# Reading a Mixed Interface: Greasy Patch, Charged Rim

Some protein surfaces ask two things of a binder at once. This one offers a nonpolar patch that wants to be covered, and around it a rim of charged side chains and exposed backbone that wants polar partners. A binder must cover the first without leaving the second unsatisfied.

The target was a DUF4375 domain-containing protein from Pseudomonadota, and the binder was a 70-residue miniprotein. Structures and binding changes alike were computed, the latter from how a structure prediction model scored the interface; nothing was measured in the lab.

Target sequence: MQPAFHDKANRLFSAITNDPRWDINDELLFQVAGFTFYGYCFGFGRLVCLMDADDIDAYVADKLTGLGAGAKYVQGMIARARQDFVTDEDAEPVDTDDPLSRLIGIGHSYFSADDFSPLVESVYKNYDLLSGE

Starting binder: EEAEKLIELVKERAKEFLRFARRRGIKGQVRIEIIEDDDEIKYVVVYVIEGGEKTEIYYDLENKKVYIVQ

Here is the predicted structure of the unmutated complex.
Amino acid sequence: MQPAFHDKANRLFSAITNDPRWDINDELLFQVAGFTFYGYCFGFGRLVCLMDADDIDAYVADKLTGLGAGAKYVQGMIARARQDFVTDEDAEPVDTDDPLSRLIGIGHSYFSADDFSPLVESVYKNYDLLSGE
Amino acid sequence: EEAEKLIELVKERAKEFLRFARRRGIKGQVRIEIIEDDDEIKYVVVYVIEGGEKTEIYYDLENKKVYIVQ
């Protein structure tokens, strides 16, 4: 059941990073794309593909460092994203005013998507909003 | 035996998914259905309902596949 995860997650990753608007030198875009991508991977991988969370994290870390980002930087992003997926029954509500939590949540809400075009557009729309464009 | 492990895992992940939704203030429902043929479990189906949208996740035990229906 796990081969389906890599195939779909790779398609989304490519759809984001092969978009003409992609700019590897834009840190804000990298963060917007990275947190949205993590949210998707956690939703699809965890619920649909029944993956362990650590395997999802390793996959995302591999894809993001493959773009040239430092390992420590990427691990910091993943640690932040994992805070939204704490499994304790008494965990505090997610702060939906936090832009990072909104990006993660958007990606997670697309867990069942087959057509990634709307999610890719959401990445670039949120990037524009956060950059003031 | 493998079917039992899958069902237990699916139940845990369904509960987890609802906790994530609750933490974000999202109303959602998850149901699990077990489909049998000749006393063998053929499918485990997860129904996810959020915001009026219904998603069905089929775990096909015979073919060892998962697929989504919307």

The target's patch includes F42, F44, L47, V48, L50 and F111; its rim includes R46, D52, D84 and E89. The binder met them with one face of helix 1 and with strands 2 to 4 of its sheet. Each mutant below was compared with the best design so far.

## Strand 4 and the middle of helix 1

The first mutant carried I68E. I68, on strand 4, had packed against target residues F44, V48 and S112. The replacement came out far behind in the prediction, so the starting design stayed in place. E68 formed a salt bridge with target K8 but lost F44 and V48 and sat near the like-charged D114. Probably a charged group was a poor substitute for a nonpolar one here.

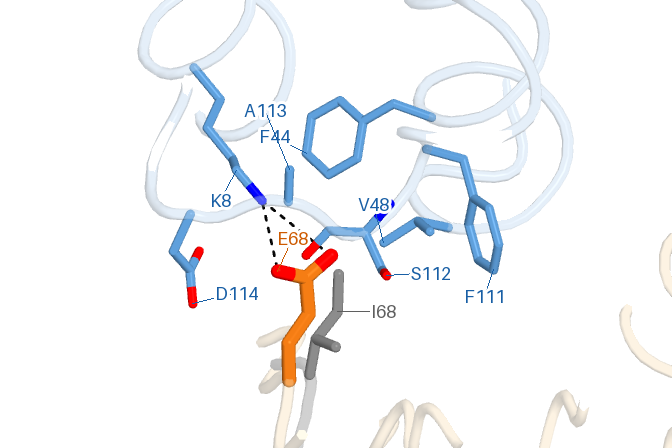
Close-up of I68E, with the old side chain in gray, the new one in orange and target residues, including K8, F44, V48 and D114, in blue. Dashes in these pictures mark polar contacts in a single prediction; the discussion ignores those that don't recur across predictions.

The next mutant combined three helix 1 replacements: L9F, F20I and R23H. L9 had packed on target L50, and F20 on F42, F85, T87 and H108. R23 had reached the backbone of Q83, D84 and E92 with its side chain, while its own backbone hydrogen-bonded with V94. A large predicted loss followed, and the mutant was dropped. F9 had no steady contact, I20 kept only F85 and H108, and H23 kept V94 and added P93. Binder R13 also lost its salt bridge with D52. Smaller side chains at 20 and 23 may have given up useful contact, but the three effects cannot be separated.

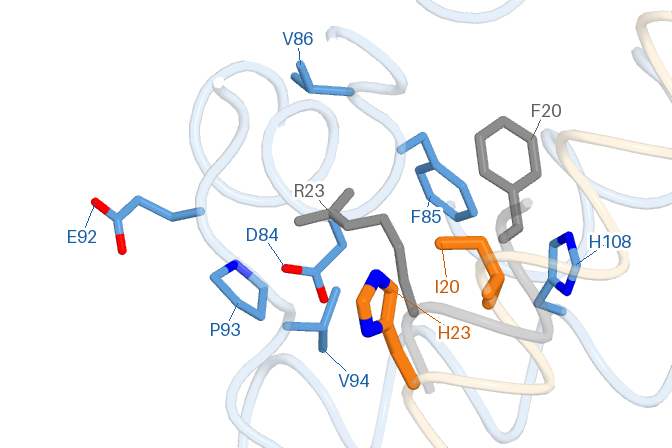
Close-up of R23H and F20I, with target residues including D84, F85, V94 and H108.

Another triple mutant brought together R19I, R24M and E62I. R19 had formed a salt bridge with target E89 and hydrogen-bonded to the backbone of T87; R24 had packed on V94 and G105; E62, in a loop, had touched nothing steadily. Computed binding was essentially unchanged, and the mutant was not carried forward. I19 packed on T87 and E89, M24 on V94 and T96, and I62 on nothing. Binder K15 picked up a salt bridge with E89, which may have offset the charge lost at 19.

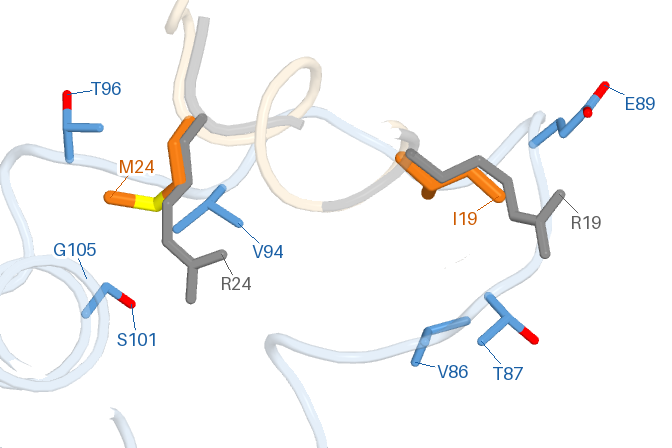
Close-up of R24M and R19I, with target residues including T87, E89, V94 and T96.

## Helix 1, from its first turn to its far end

E2P changed a residue near the start of helix 1 that had no steady contact with the target. Computed binding went up, and this mutant became the best design so far. P2 touched nothing either, so the contacts do not explain the gain.

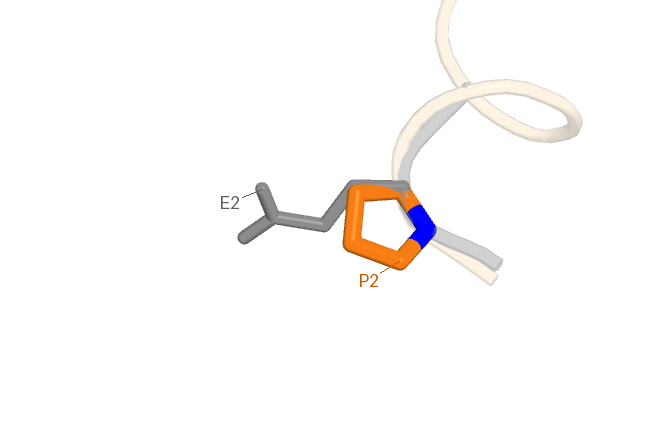
Close-up of E2P, where no target residue is close enough to be drawn.

R24G came next. R24, toward the far end of the helix, had packed on target V94 and G105. The replacement was expected to hurt binding, and P2 remained in an otherwise unchanged best design. G24 made no steady contact, and neighboring R23 lost its hydrogen bonds with E92 and V94. Glycine has no side chain to cover this spot, and its flexibility may also have loosened the helix.

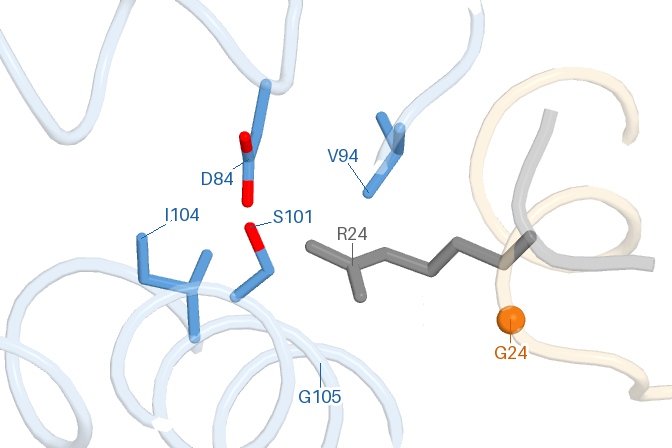
Close-up of R24G, with target residues including D84, V94 and G105.

R13E reversed a charge in the middle of the helix. R13 had formed a salt bridge with target D52, hydrogen-bonded to the backbone of R46, L50 and M51, and packed on R46 and L50, despite sitting near the like charge of R46. Computed binding fell sharply, and the replacement was rejected. The model offered no trustworthy placement for E13, so its contacts cannot be read. Putting a negative charge where D52 had a positive partner is a likely part of the problem.

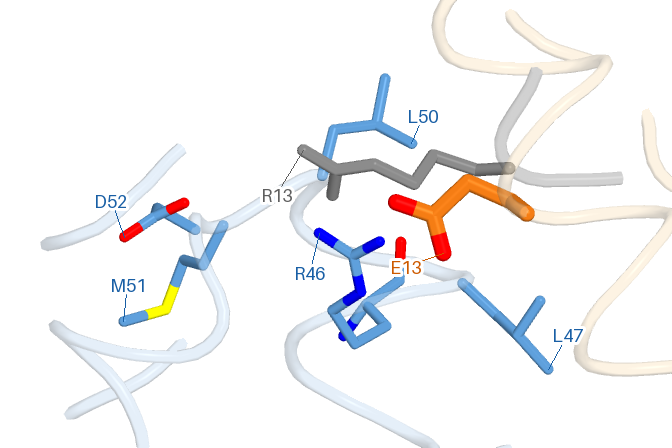
Close-up of R13E, with target residues R46, L47, L50, M51 and D52.

## Position 59 on strand 3

Y59W exchanged one aromatic residue for a larger one. Y59 had packed on target V48 and L50, and its side chain had hydrogen-bonded to the backbone of L47 and V48. The mutant came out far behind in the prediction and was set aside. W59 still packed on V48 and L50 and added M1, but kept only the hydrogen bond to V48. The bulkier ring may simply have suited the space less well.

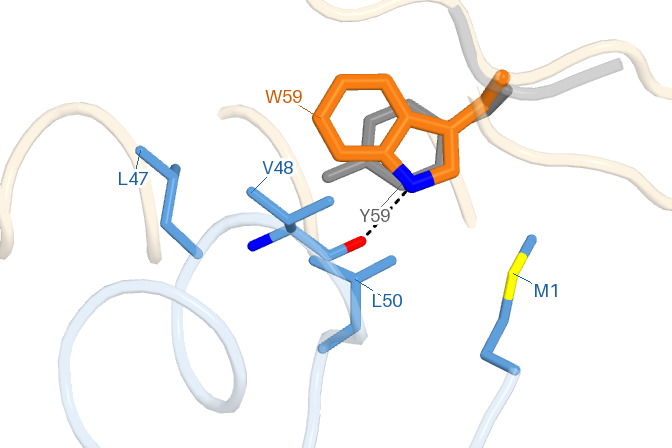
Close-up of Y59W, with target residues M1, L47, V48 and L50.

The same replacement returned in a triple mutant: F17K, Y59W and I68G. F17, on helix 1, had packed on target L47, H108 and F111; Y59 and I68 had the roles already described. The outcome was a plain predicted loss, and the best design so far stood. K17 still lay against the same three residues, W59 kept V48 and L50, and G68 made only slight contact with S112 and D114. Glycine's missing side chain probably left part of the patch uncovered, though the loss cannot be assigned to any one replacement.

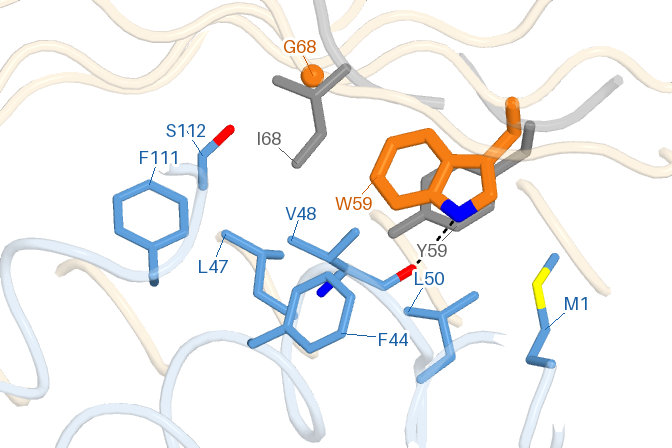
Close-up of Y59W and I68G, with target residues including F44, V48, L50 and S112.

Y59K then put a flexible, positively charged side chain where the tyrosine had packed and hydrogen-bonded. It brought a large predicted loss and was not kept. The binder shifted on the target, K59 made no steady contact, and binder residues V48 and T55 both came away from F111. Lysine lacks the aromatic ring that had covered V48 and L50, which may be why this part of the sheet lost its hold.

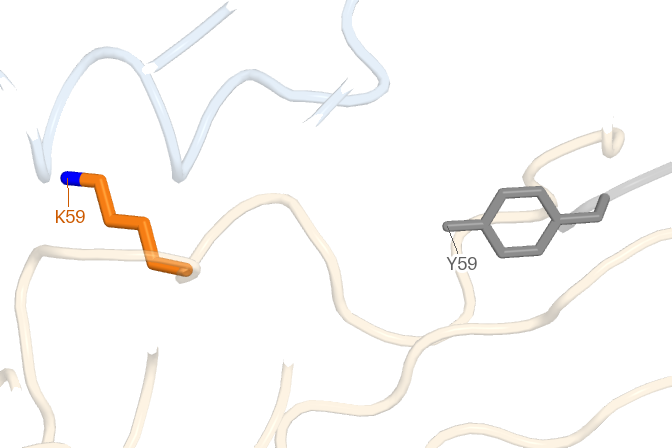
Close-up of Y59K, with the old binder laid onto the new pose and no target residue close enough to be drawn.

## The charged and aromatic faces of helix 1

E16Q removed a charge while nearly preserving size. E16 had formed a salt bridge with target R46 and packed on R46 and T87. Computed binding went down, so E16 stayed. Q16 kept a hydrogen bond to R46 but lost the packing. A neutral side chain was probably a weaker partner for the positively charged arginine.

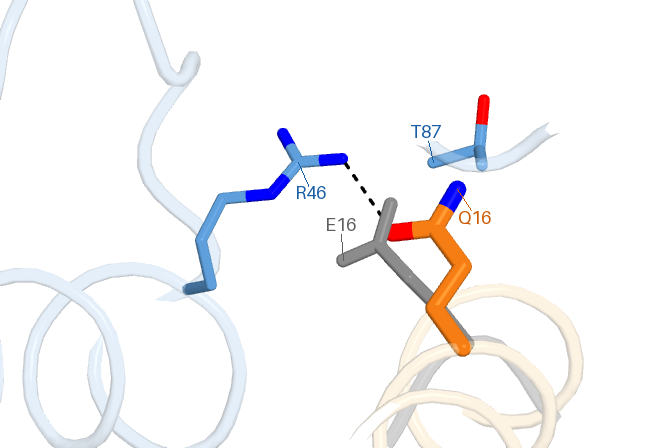
Close-up of E16Q, with target residues R46 and T87.

F20Y added a hydroxyl group to an aromatic ring. F20 had packed on target F42, F85 and T87. This mutant came out ahead in the prediction and became the best design so far, now carrying P2 and Y20. The new side chain packed on D84, F85 and H108, giving up F42 and T87. A tyrosine keeps the ring while tolerating polar neighbors such as D84 and H108, which may account for the gain.

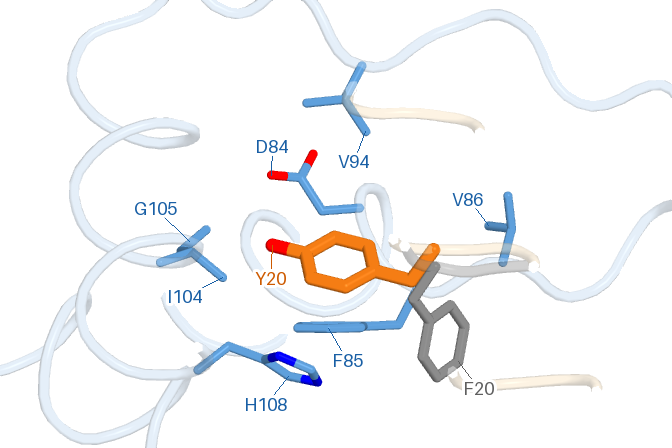
Close-up of F20Y, with target residues including D84, F85 and H108.

R13E was then tried again in this improved background, where R13 still paired with D52, hydrogen-bonded to the same three backbone positions and also packed on L47. Again the predicted loss was large, and R13 was retained. This time E13 could be placed: it formed a salt bridge with R46 and packed on L50, but the backbone hydrogen bonds and the link to D52 were gone. One new charge pair apparently did not repay what the arginine had supplied.

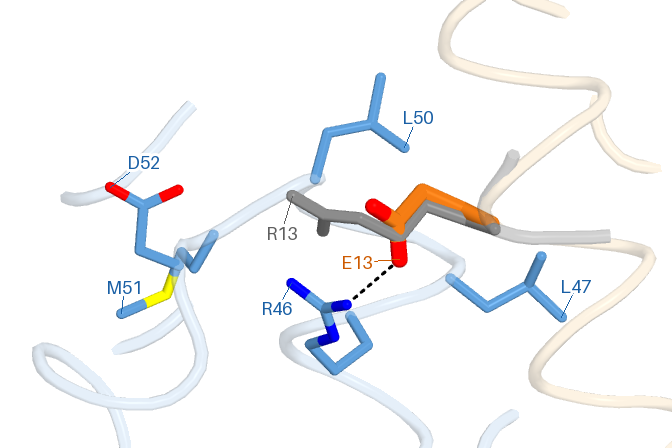
Close-up of R13E in the later background, with target residues R46, L47, L50, M51 and D52.

## Helix and sheet together

A triple mutant joined L6K, R24M and Y59Q. L6 had only grazed target L50, R24 had packed on V94, and Y59 had packed on M1, V48 and L50 while hydrogen-bonding to the backbone of L47 and V48. Binding was predicted to be much weaker, and none of the three was carried forward. K6 packed on L50 and M24 on V94 and T96, but Q59 had no steady contact. Loss of the aromatic ring at 59 is a plausible contributor, though not an isolated one.

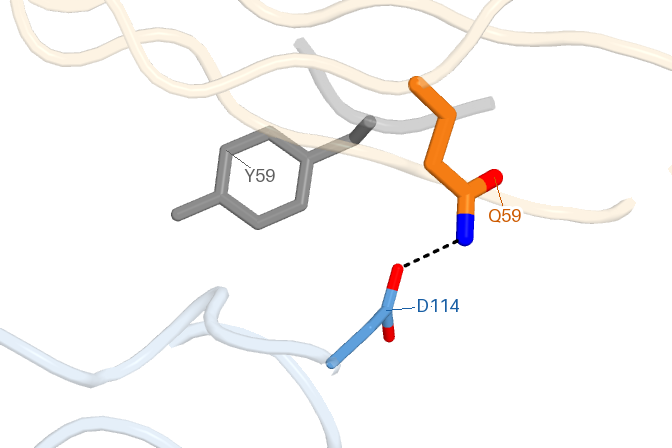
Close-up of Y59Q, with the old binder laid onto the new pose and target residue D114.

The next mutant combined A21K, G28V and T55V. A21, on helix 1, and G28, in a loop, had made no steady contact; T55, on strand 3, had packed on target F111 and S112 and hydrogen-bonded to S112. The combination was expected to help, and all three replacements entered the best design so far. V55 kept both packing partners without the hydrogen bond, K21 lightly touched H108 and S109, and V28 touched nothing. Nonpolar valine suits F111, but the gain belongs to the trio, not demonstrably to V55.

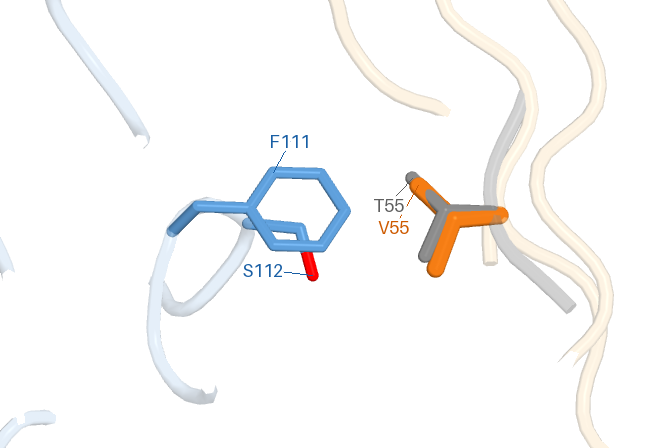
Close-up of T55V, with target residues F111 and S112.

## The outer flank of helix 1

R19I now appeared alone. R19 had hydrogen-bonded to the backbone of target T87. Predicted binding held level, and the arginine stayed. I19 packed on T87 instead, so nonpolar contact may have made up for the lost polar one.

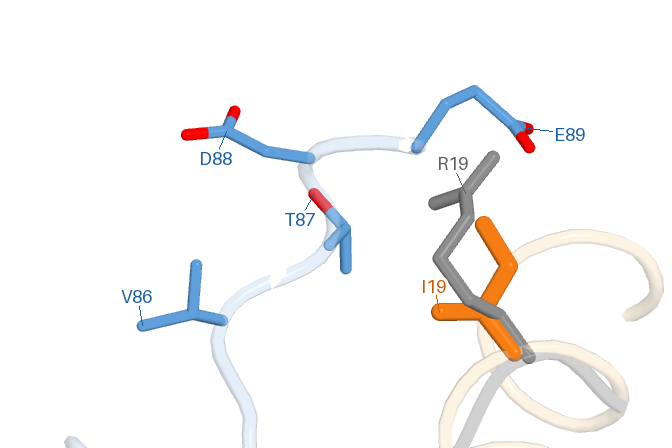
Close-up of R19I, with target residues V86, T87, D88 and E89.

K15R exchanged one positively charged residue for another at a position with no steady target contact. The prediction showed no real difference, and K15 was kept. R15 touched nothing either, which fits the flat result.

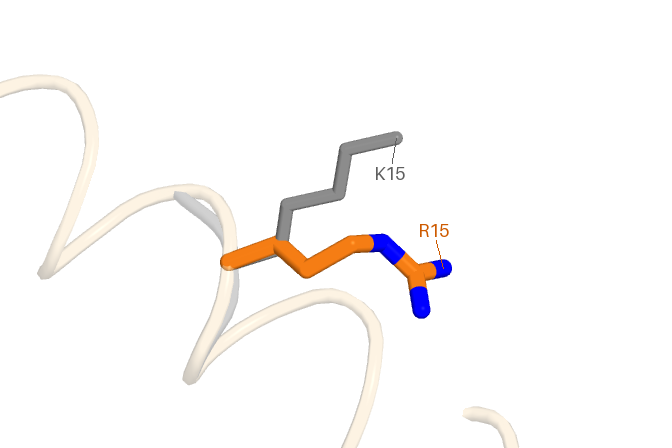
Close-up of K15R, where no target residue is close enough to be drawn.

The overall best design therefore carried E2P, F20Y, A21K, G28V and T55V, and its predicted binding was far stronger than the starting design's.

Final binder: EPAEKLIELVKERAKEFLRYKRRRGIKVQVRIEIIEDDDEIKYVVVYVIEGGEKVEIYYDLENKKVYIVQ

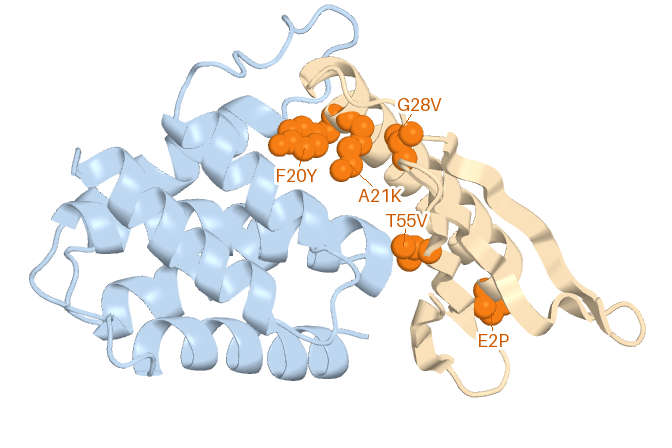
The whole final complex, with the target in pale blue, the binder in pale orange and the side chains that differ from the start as orange spheres.

## What this target wants from a binder

The predictions favored a helix that answered the charged rim precisely. Position 13 called for arginine, facing D52 and nearby backbone; glutamate lost heavily in both backgrounds. Position 16 favored a negative charge opposite R46. At position 20 an aromatic ring with a hydroxyl did best, while isoleucine was tried only in company.

On the sheet, position 59 favored tyrosine: tryptophan and lysine each lost heavily alone, and glutamine did so within a triple mutant. Position 68 wanted a nonpolar side chain; glutamate hurt, and glycine appeared only in a losing combination. Valine at 55 was compatible with a gain, but was never isolated.

Other positions were more forgiving. Position 19 accepted arginine or isoleucine, and 15 accepted either positive residue. Position 24 needed some side chain, since glycine hurt, while methionine's own effect remained unresolved. The gain from proline at 2 had no visible cause at the interface. The predictions advise against reversing the charge at 13, placing a charge at 68, or giving up the tyrosine at 59.